# Mutations in an antibody Fv modelled against a universal stress protein

Target, a universal stress protein from Lactobacillales: MPQEYQRVLVAIDGSKESDLAFKKAVQVAKRNKAALISLHVINDSDSVFSYGYAGIDLNQLIANETKESKEKLDTLLLYAKEQGVDSVQSIIEFGNPKKLIAKTIPEKEKIDLIIVGATGLNAIERVLVGSVASYVITHAACDVLVVRDEISE

Starting Fv, with each chain numbered sequentially: VH: QVQLQQSGPRLVRPSQTLSLTCAISGDSTDFILDSYSWIRQSPSRGLEWLGRTYFHGKWRNDYAVSVKSRITVNPDTSRNQFTLQLNSVTPEDTALYYCARSDNLGFSGSGQFAYWGQGTLVTVSS VL: QSALTQPASVSGSPGQSITISCTGTSSDIGGYNYVSWYQQHPDKAPKVLLYEVSKRPSGVSSRFSGSKSGNTASLTISGLQAEDQADYHCSSAASGSTWVFGGGTKLTVL

Co-folded model of the target and the binder:
């Protein structure tokens, strides 16, 4: 049976929508026998409040956040493997989530499907599609799947 | 649908250990991706999160600072349940105790307590 | 004494809008976007109304909305109905991988 997708990227940001996107990505990768790459972006500028408050040991704060993120992503990898995804890996990057998810990582990793949650952790009330998802839809060179929270009934 | 059913004693004497059990049932239980918490409620302090257990490569715990020296939360996956042990109780530990589950993957950290047990009123007195 | 401050009570008439505040510090509401709101009727467990500041689970009325600014989160209930009479609790993620709650607000529908 032909594969529709070969290399799938899912963006993870700690929101419920990104968790739903991850579960969807596992299903898609399993069905297509695709490689699954999960990406978490640490946005350095969003940490201004935290590192300014604790500026004495900024390097230690960055190291702790990176370690915590890796441990959480490793749990997601175990889940994906237990669900039957044979090729799965995680990437942690620092910088601008929009560009990294839409362009930089997909080009580097040869991604042919990007999966994102409709909104992220910093969503503004009543927004149906967040700024990251909007940017990815507009600027990605491959197919994009936007995952929404379940609407009851 | 997921249900949480609590059990345990309703009266505990000062200095003893309070032990409660929360049994989980329903269509979908994913211990690897879920977080399991104990929360208590009293008139004087309202709702108070006590601690949780969750799985990130191994079972881990986070505890509220106020009880960290006295609390243990343990999973029992073979019986689909998790437990609370709170040592050295005093009358100030008298409260309505709830177990709760978050459906978020461990990464989300949301603390969205989507499922609650029925509550167990525990009185600590001699 | 709770970690987050809520008014002890609030009241409104059917059809009106009311807002319940929840104030913390930079170590909780100010530092994290993990604010939740719960409704609790007498003798019942709390039920989640909002999570991640302003998101509604499926089945929760759009009359409930949430926001935050600085260290203060807000729950707004529009079009008050008799069934909205209940206790309302806020919660937030806090430093050290912990969670904190407000003291609760009793809403009376007049």

All structures and binding effects were predicted by computation, and none was measured.

(1) Versus the starting Fv, the first template, heavy N104Y with light S54M/S58A was predicted to be by far the stronger binder. In CDR-H3, N104 had only grazed target K16 and D19, whereas tyrosine packed against both and S15. In CDR-L2, methionine extended the contact with target E125 to R126, and A58 met target E150 instead of I151. Heavy D103 also gained a salt bridge to target K16. The larger side chains plausibly buried more surface, although no mutation was isolated. This candidate became the template.

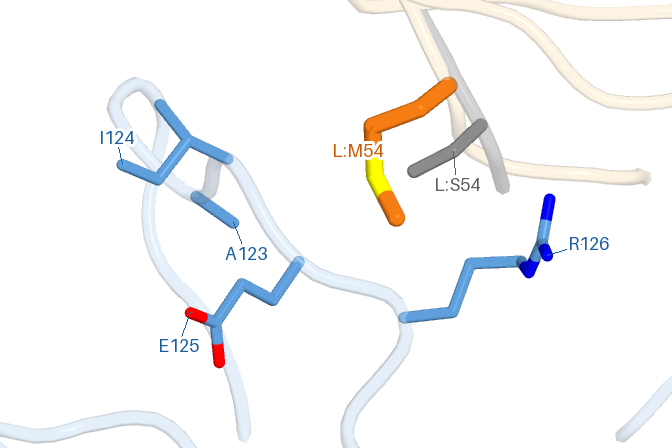
Light S54M beside target A123, I124, E125 and R126, with the old side chain gray, the new one orange and target residues blue. In every panel, a dashed line is a polar contact in that particular model; the text follows the consensus of the predictions, so the two can differ.

(2) Put simply, heavy H56F/Y104N with light M54S made the modelled Fv stick far less tightly. No reliable pose emerged, so the new contacts were unknown. The reversions removed the tyrosine lying on target S15, K16 and D19 and the methionine on target E125 and R126. Lost packing was a likely cause, but replacing polar heavy H56 beside target E71 and T75 may also have mattered. The template was kept.

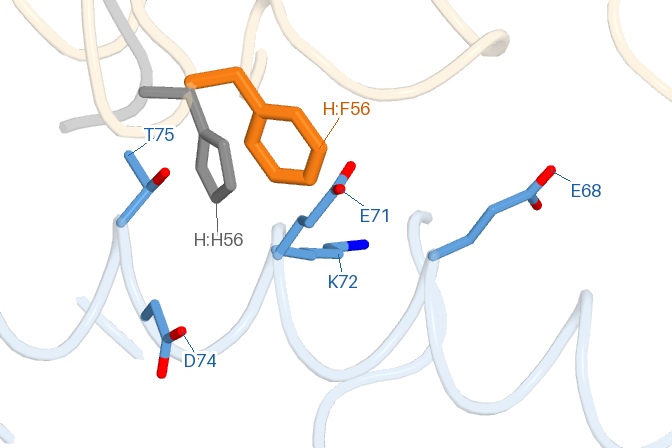
Heavy H56F near target E71, K72 and T75.

(3) The heavy Y104W, light Y51W/E52D candidate was a much weaker predicted binder than the template and could not be placed with confidence. Light Y51 had hydrogen-bonded to target D149, and light E52 to the backbone of target K16. Tryptophan lacks the tyrosine hydroxyl and aspartate is shorter than glutamate, so both bonds may have suffered. Bulkier rings could also have crowded target K16, on which both tyrosines had rested.

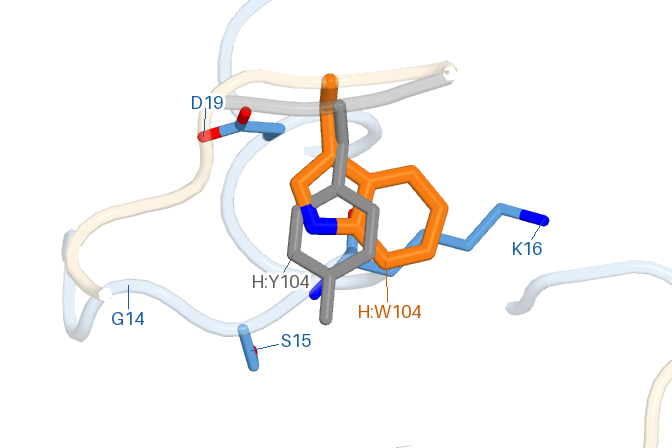
Heavy Y104W laid onto the template's pose, with target G14, S15, K16 and D19.

(4) Computed binding after heavy Y104D with light E52D/M54K was far weaker, and the bound geometry was uncertain. In the template's arrangement, heavy D104 would have faced the acidic target D19, while light K54 would have met target R126 as well as E125. Exchanging uncharged packing surfaces for charges near like charges was a plausible penalty, in addition to the shortening of light E52.

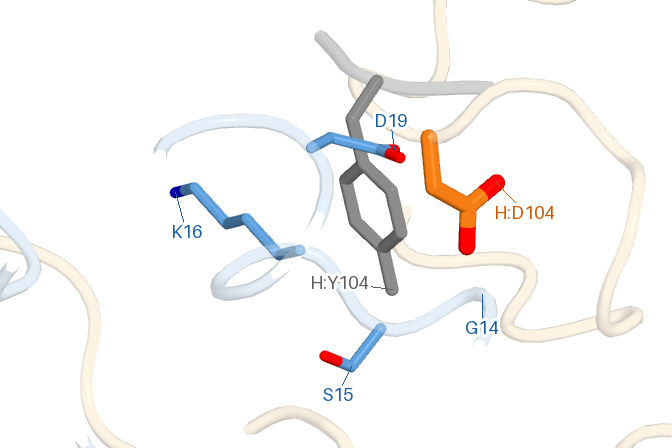
Heavy Y104D beside target G14, S15, K16 and D19.

(5) In the presence of heavy L105F/Q112I and light P57T/A58L, modelled binding appeared greatly diminished. Heavy F105 packed against target L76 but lacked the backbone hydrogen bonds that L105 had made to target D19 and K72. Heavy I112 and light T57 made no lasting contact, and light L58 touched target S152 instead of E150. Salt bridges from heavy D30 and D103 to target K23 and K16, respectively, disappeared. The loops may have shifted, giving up polar contacts that the new packing could not repay.

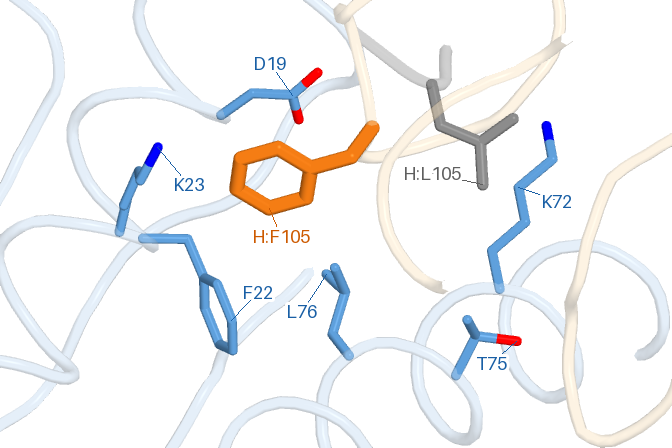
Heavy L105F among target D19, F22, K23, K72, T75 and L76.

(6) When heavy L33F and light K55T/R56G were made, predicted binding went down sharply, leaving no dependable pose. Heavy L33 had rested on target Y79, and light K55 had hydrogen-bonded to target T119 and the G120 backbone, probably beyond threonine's reach. Removing light R56 eliminated a like charge near target R126, but also replaced a hydrogen-bond partner of target S152 with flexible glycine. Any electrostatic relief was apparently outweighed.

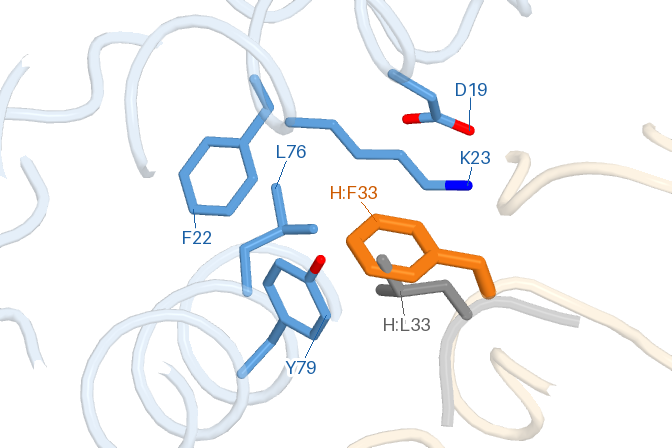
Heavy L33F near target K23, L76 and Y79.

(7) Versus the template, heavy D103R/Y104W with light P57S was expected to be much the weaker binder, and its placement was unresolved. Heavy D103R turned the salt-bridge partner of target K16 into a positive charge, plausibly replacing attraction with repulsion, while Y104W reshaped the ring on that same lysine. Light P57 had only brushed target S152.

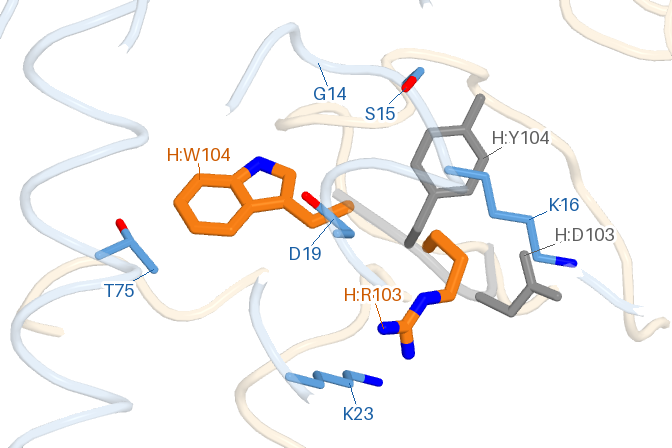
Heavy D103R/Y104W laid onto the template's pose, near target S15, K16 and D19.

(8) Put simply, heavy L105D/G106S with light P57L was predicted to make the Fv hold far less tightly. No convincing complex was obtained. Heavy L105 had hydrogen-bonded through its backbone to target D19 and K72, and an aspartate there may have been repelled by D19. Heavy G106 had scarcely touched target G14 and K72, but glycine may have allowed a loop shape that serine disfavored.

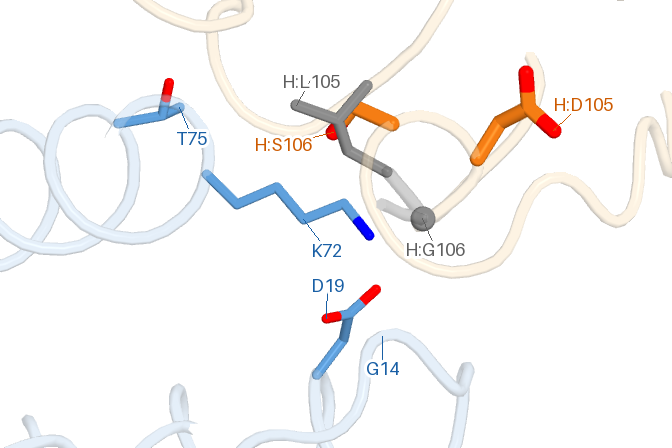
Heavy L105D/G106S with target G14, D19, K72 and T75.

(9) The heavy F55N/L105Q, light E52M candidate was a far weaker computed binder than the template, with no trustworthy pose. Light E52 had packed against target S15 and L121 and bonded to the K16 backbone. Methionine could supply bulk there but would accept hydrogen bonds poorly. Heavy F55 had barely reached target T75 and heavy L105 had engaged through its backbone, so the contacts said little about making these two residues polar.

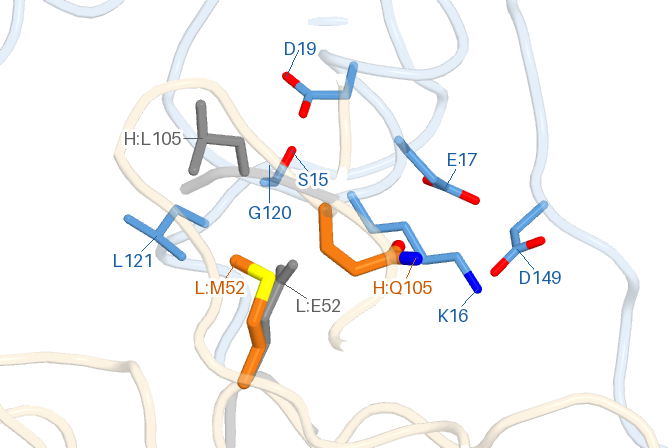
Heavy L105Q and light E52M laid onto the template's pose, with target S15, K16, D19 and L121.

(10) Predicted binding after heavy I32F/H56Y/Q112D with light Y34S was much weaker, and new contacts could not be assigned. Light Y34 had covered target G14 and L121 and hydrogen-bonded to the G14 backbone, a combination that serine was probably too small to reproduce. Heavy I32 had lain on target Y79, heavy H56 on target E71 and T75, and heavy Q112 at the fringe of target K16, so the loss could have had several sources.

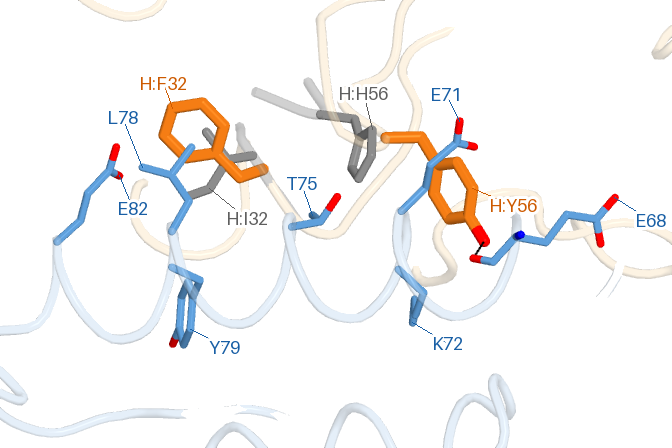
Heavy I32F/H56Y beside target E71, K72, T75 and Y79.

(11) With heavy H56Y/G57S/F107W/S108Y present, modelled binding appeared enhanced. Heavy W107 kept phenylalanine's packing against target D13, G14, H40, S69 and K72 and added a hydrogen bond to the D13 backbone, as an indole NH can. Heavy Y108 reached target E68, where serine had made no steady contact. In CDR-H2, Y56 lay on target E71 and K72 instead of E71 and T75, while F55 and S57 gained backbone hydrogen bonds to target T75. Heavy G106 gained one to target D19, although heavy L105 lost its bond to target K72. The benefit belonged to the set as a whole, and H56Y had fared differently in other company in candidate 10. All four mutations entered the template.

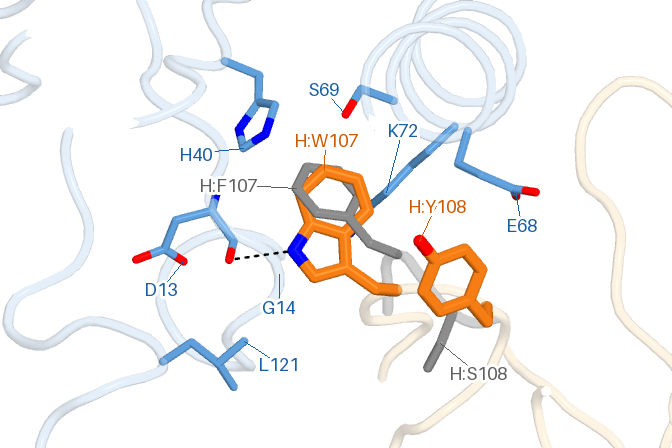
Heavy F107W/S108Y among target D13, G14, H40, E68, S69 and K72.

(12) When heavy S57I/Y104N/W107F was introduced, computed binding fell far below that of the new template, and no pose was credible. The reversions removed the ring on target S15, K16 and D19 and the donor to the target D13 backbone. Branched isoleucine may also have disturbed the CDR-H2 backbone at target T75. Heavy N104 and F107 had both been accommodated in the starting complex, so their cost probably depended partly on context.

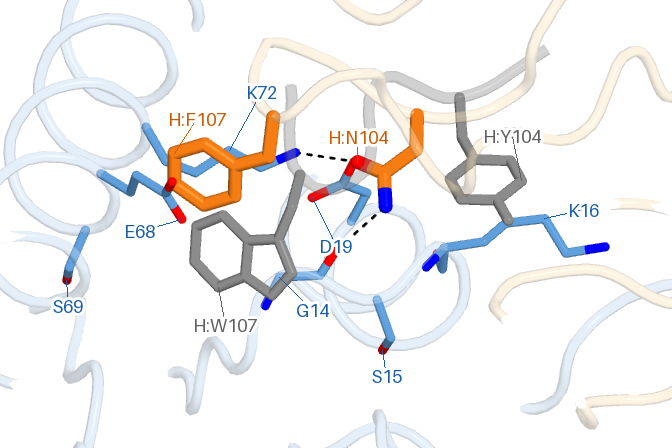
Heavy Y104N/W107F near target G14, K16, D19, S69 and K72.

(13) Versus the template, heavy R60F/W107F with light A58S was predicted to be the far weaker binder, with an ill-defined pose. Phenylalanine could preserve neither the salt bridge from heavy R60 to target E71 nor the hydrogen bond from heavy W107 to target D13. These losses seemed likelier causes than the small change at light A58, which had touched target E150.

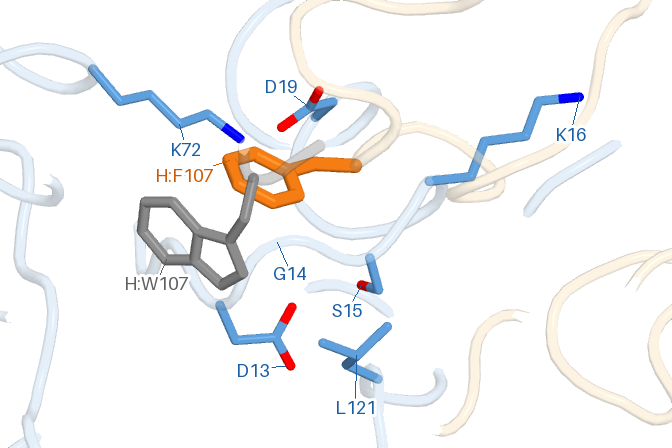
Heavy W107F laid onto the template's pose, with target D13, G14 and K72.

(14) In short, heavy S57K/L105E/Y108K made the modelled Fv stick much less tightly, without a settled position on the target. Charged residues replaced neutral ones that had engaged target T75, D19 and E68, respectively. Glutamate may have been repelled by target D19. Lysine might in principle have paired with target E68, but any such attraction did not rescue the combination.

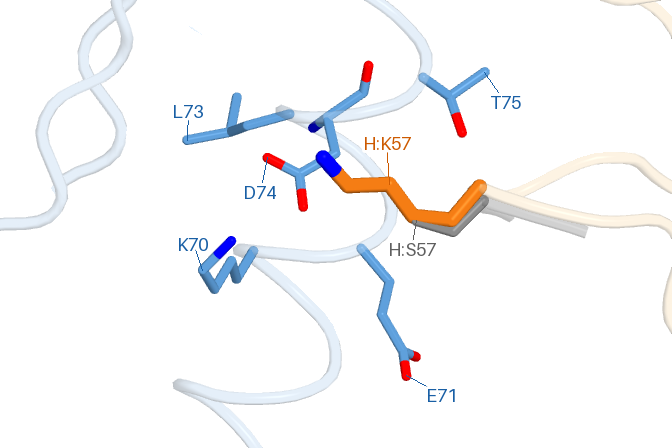
Heavy S57K laid onto the template's pose, beside target E71, D74 and T75.

(15) The heavy R60F/Y104N/W107F candidate was a much weaker predicted binder than the template and gave no reliable complex. It lacked the arginine that had paired with target E71, the tyrosine over target S15, K16 and D19, and the indole bonded to target D13. Their combined removal plausibly explained the result, and the template was retained.

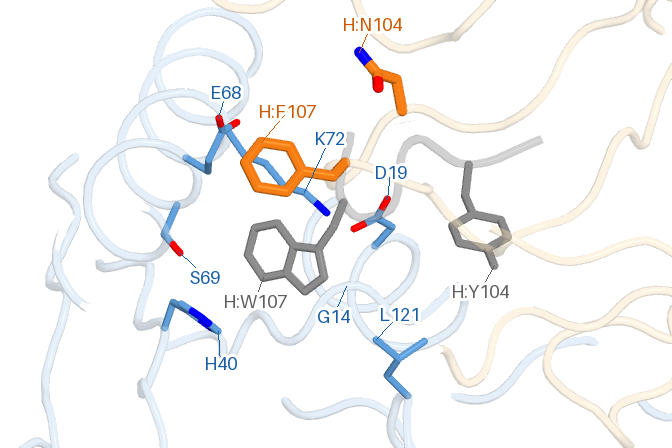
Heavy Y104N/W107F laid onto the template's pose, with target G14, D19, H40, S69 and K72.

The best design was candidate 11, which carried heavy H56Y/G57S/N104Y/F107W/S108Y and light S54M/S58A. It had a confidently modelled interface and was predicted to bind far better than the starting Fv.

Final Fv: VH: QVQLQQSGPRLVRPSQTLSLTCAISGDSTDFILDSYSWIRQSPSRGLEWLGRTYFYSKWRNDYAVSVKSRITVNPDTSRNQFTLQLNSVTPEDTALYYCARSDYLGWYGSGQFAYWGQGTLVTVSS VL: QSALTQPASVSGSPGQSITISCTGTSSDIGGYNYVSWYQQHPDKAPKVLLYEVMKRPAGVSSRFSGSKSGNTASLTISGLQAEDQADYHCSSAASGSTWVFGGGTKLTVL

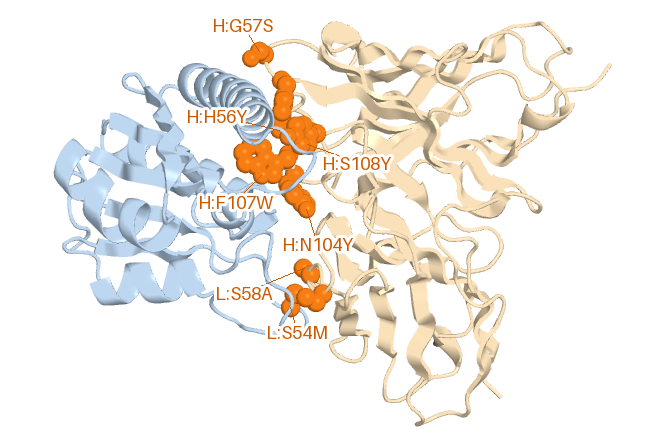
The final complex, with the target pale blue, the binder pale orange and side chains that differ from the start as orange spheres.

The predictions favored an aromatic CDR-H3: heavy Y104 over target S15, K16 and D19, heavy W107 packing against target H40 and S69 while bonding to the D13 backbone, and heavy Y108 on target E68. Between them, heavy L105 and G106 supplied backbone hydrogen bonds. Complementary charges accompanied this core, with acidic heavy D103 facing target K16 and basic heavy R60 facing target E71. Along the target helix, aliphatic heavy I32 and L33 covered target Y79, while aromatic heavy F55 and Y56 and small S57 together engaged target E71, K72 and T75.

In the light chain, the models favored methionine at position 54 against target R126, and polar side chains long enough to reach their partners: light Y34, Y51, E52 and K55 bonded to target G14, D149, K16 and T119, respectively. They disfavored combinations that shortened these side chains or removed their polar groups, broke either salt bridge, replaced heavy Y104 or L105, or put an acid beside target D19. Because every candidate carried several mutations, each single-position preference remained an inference.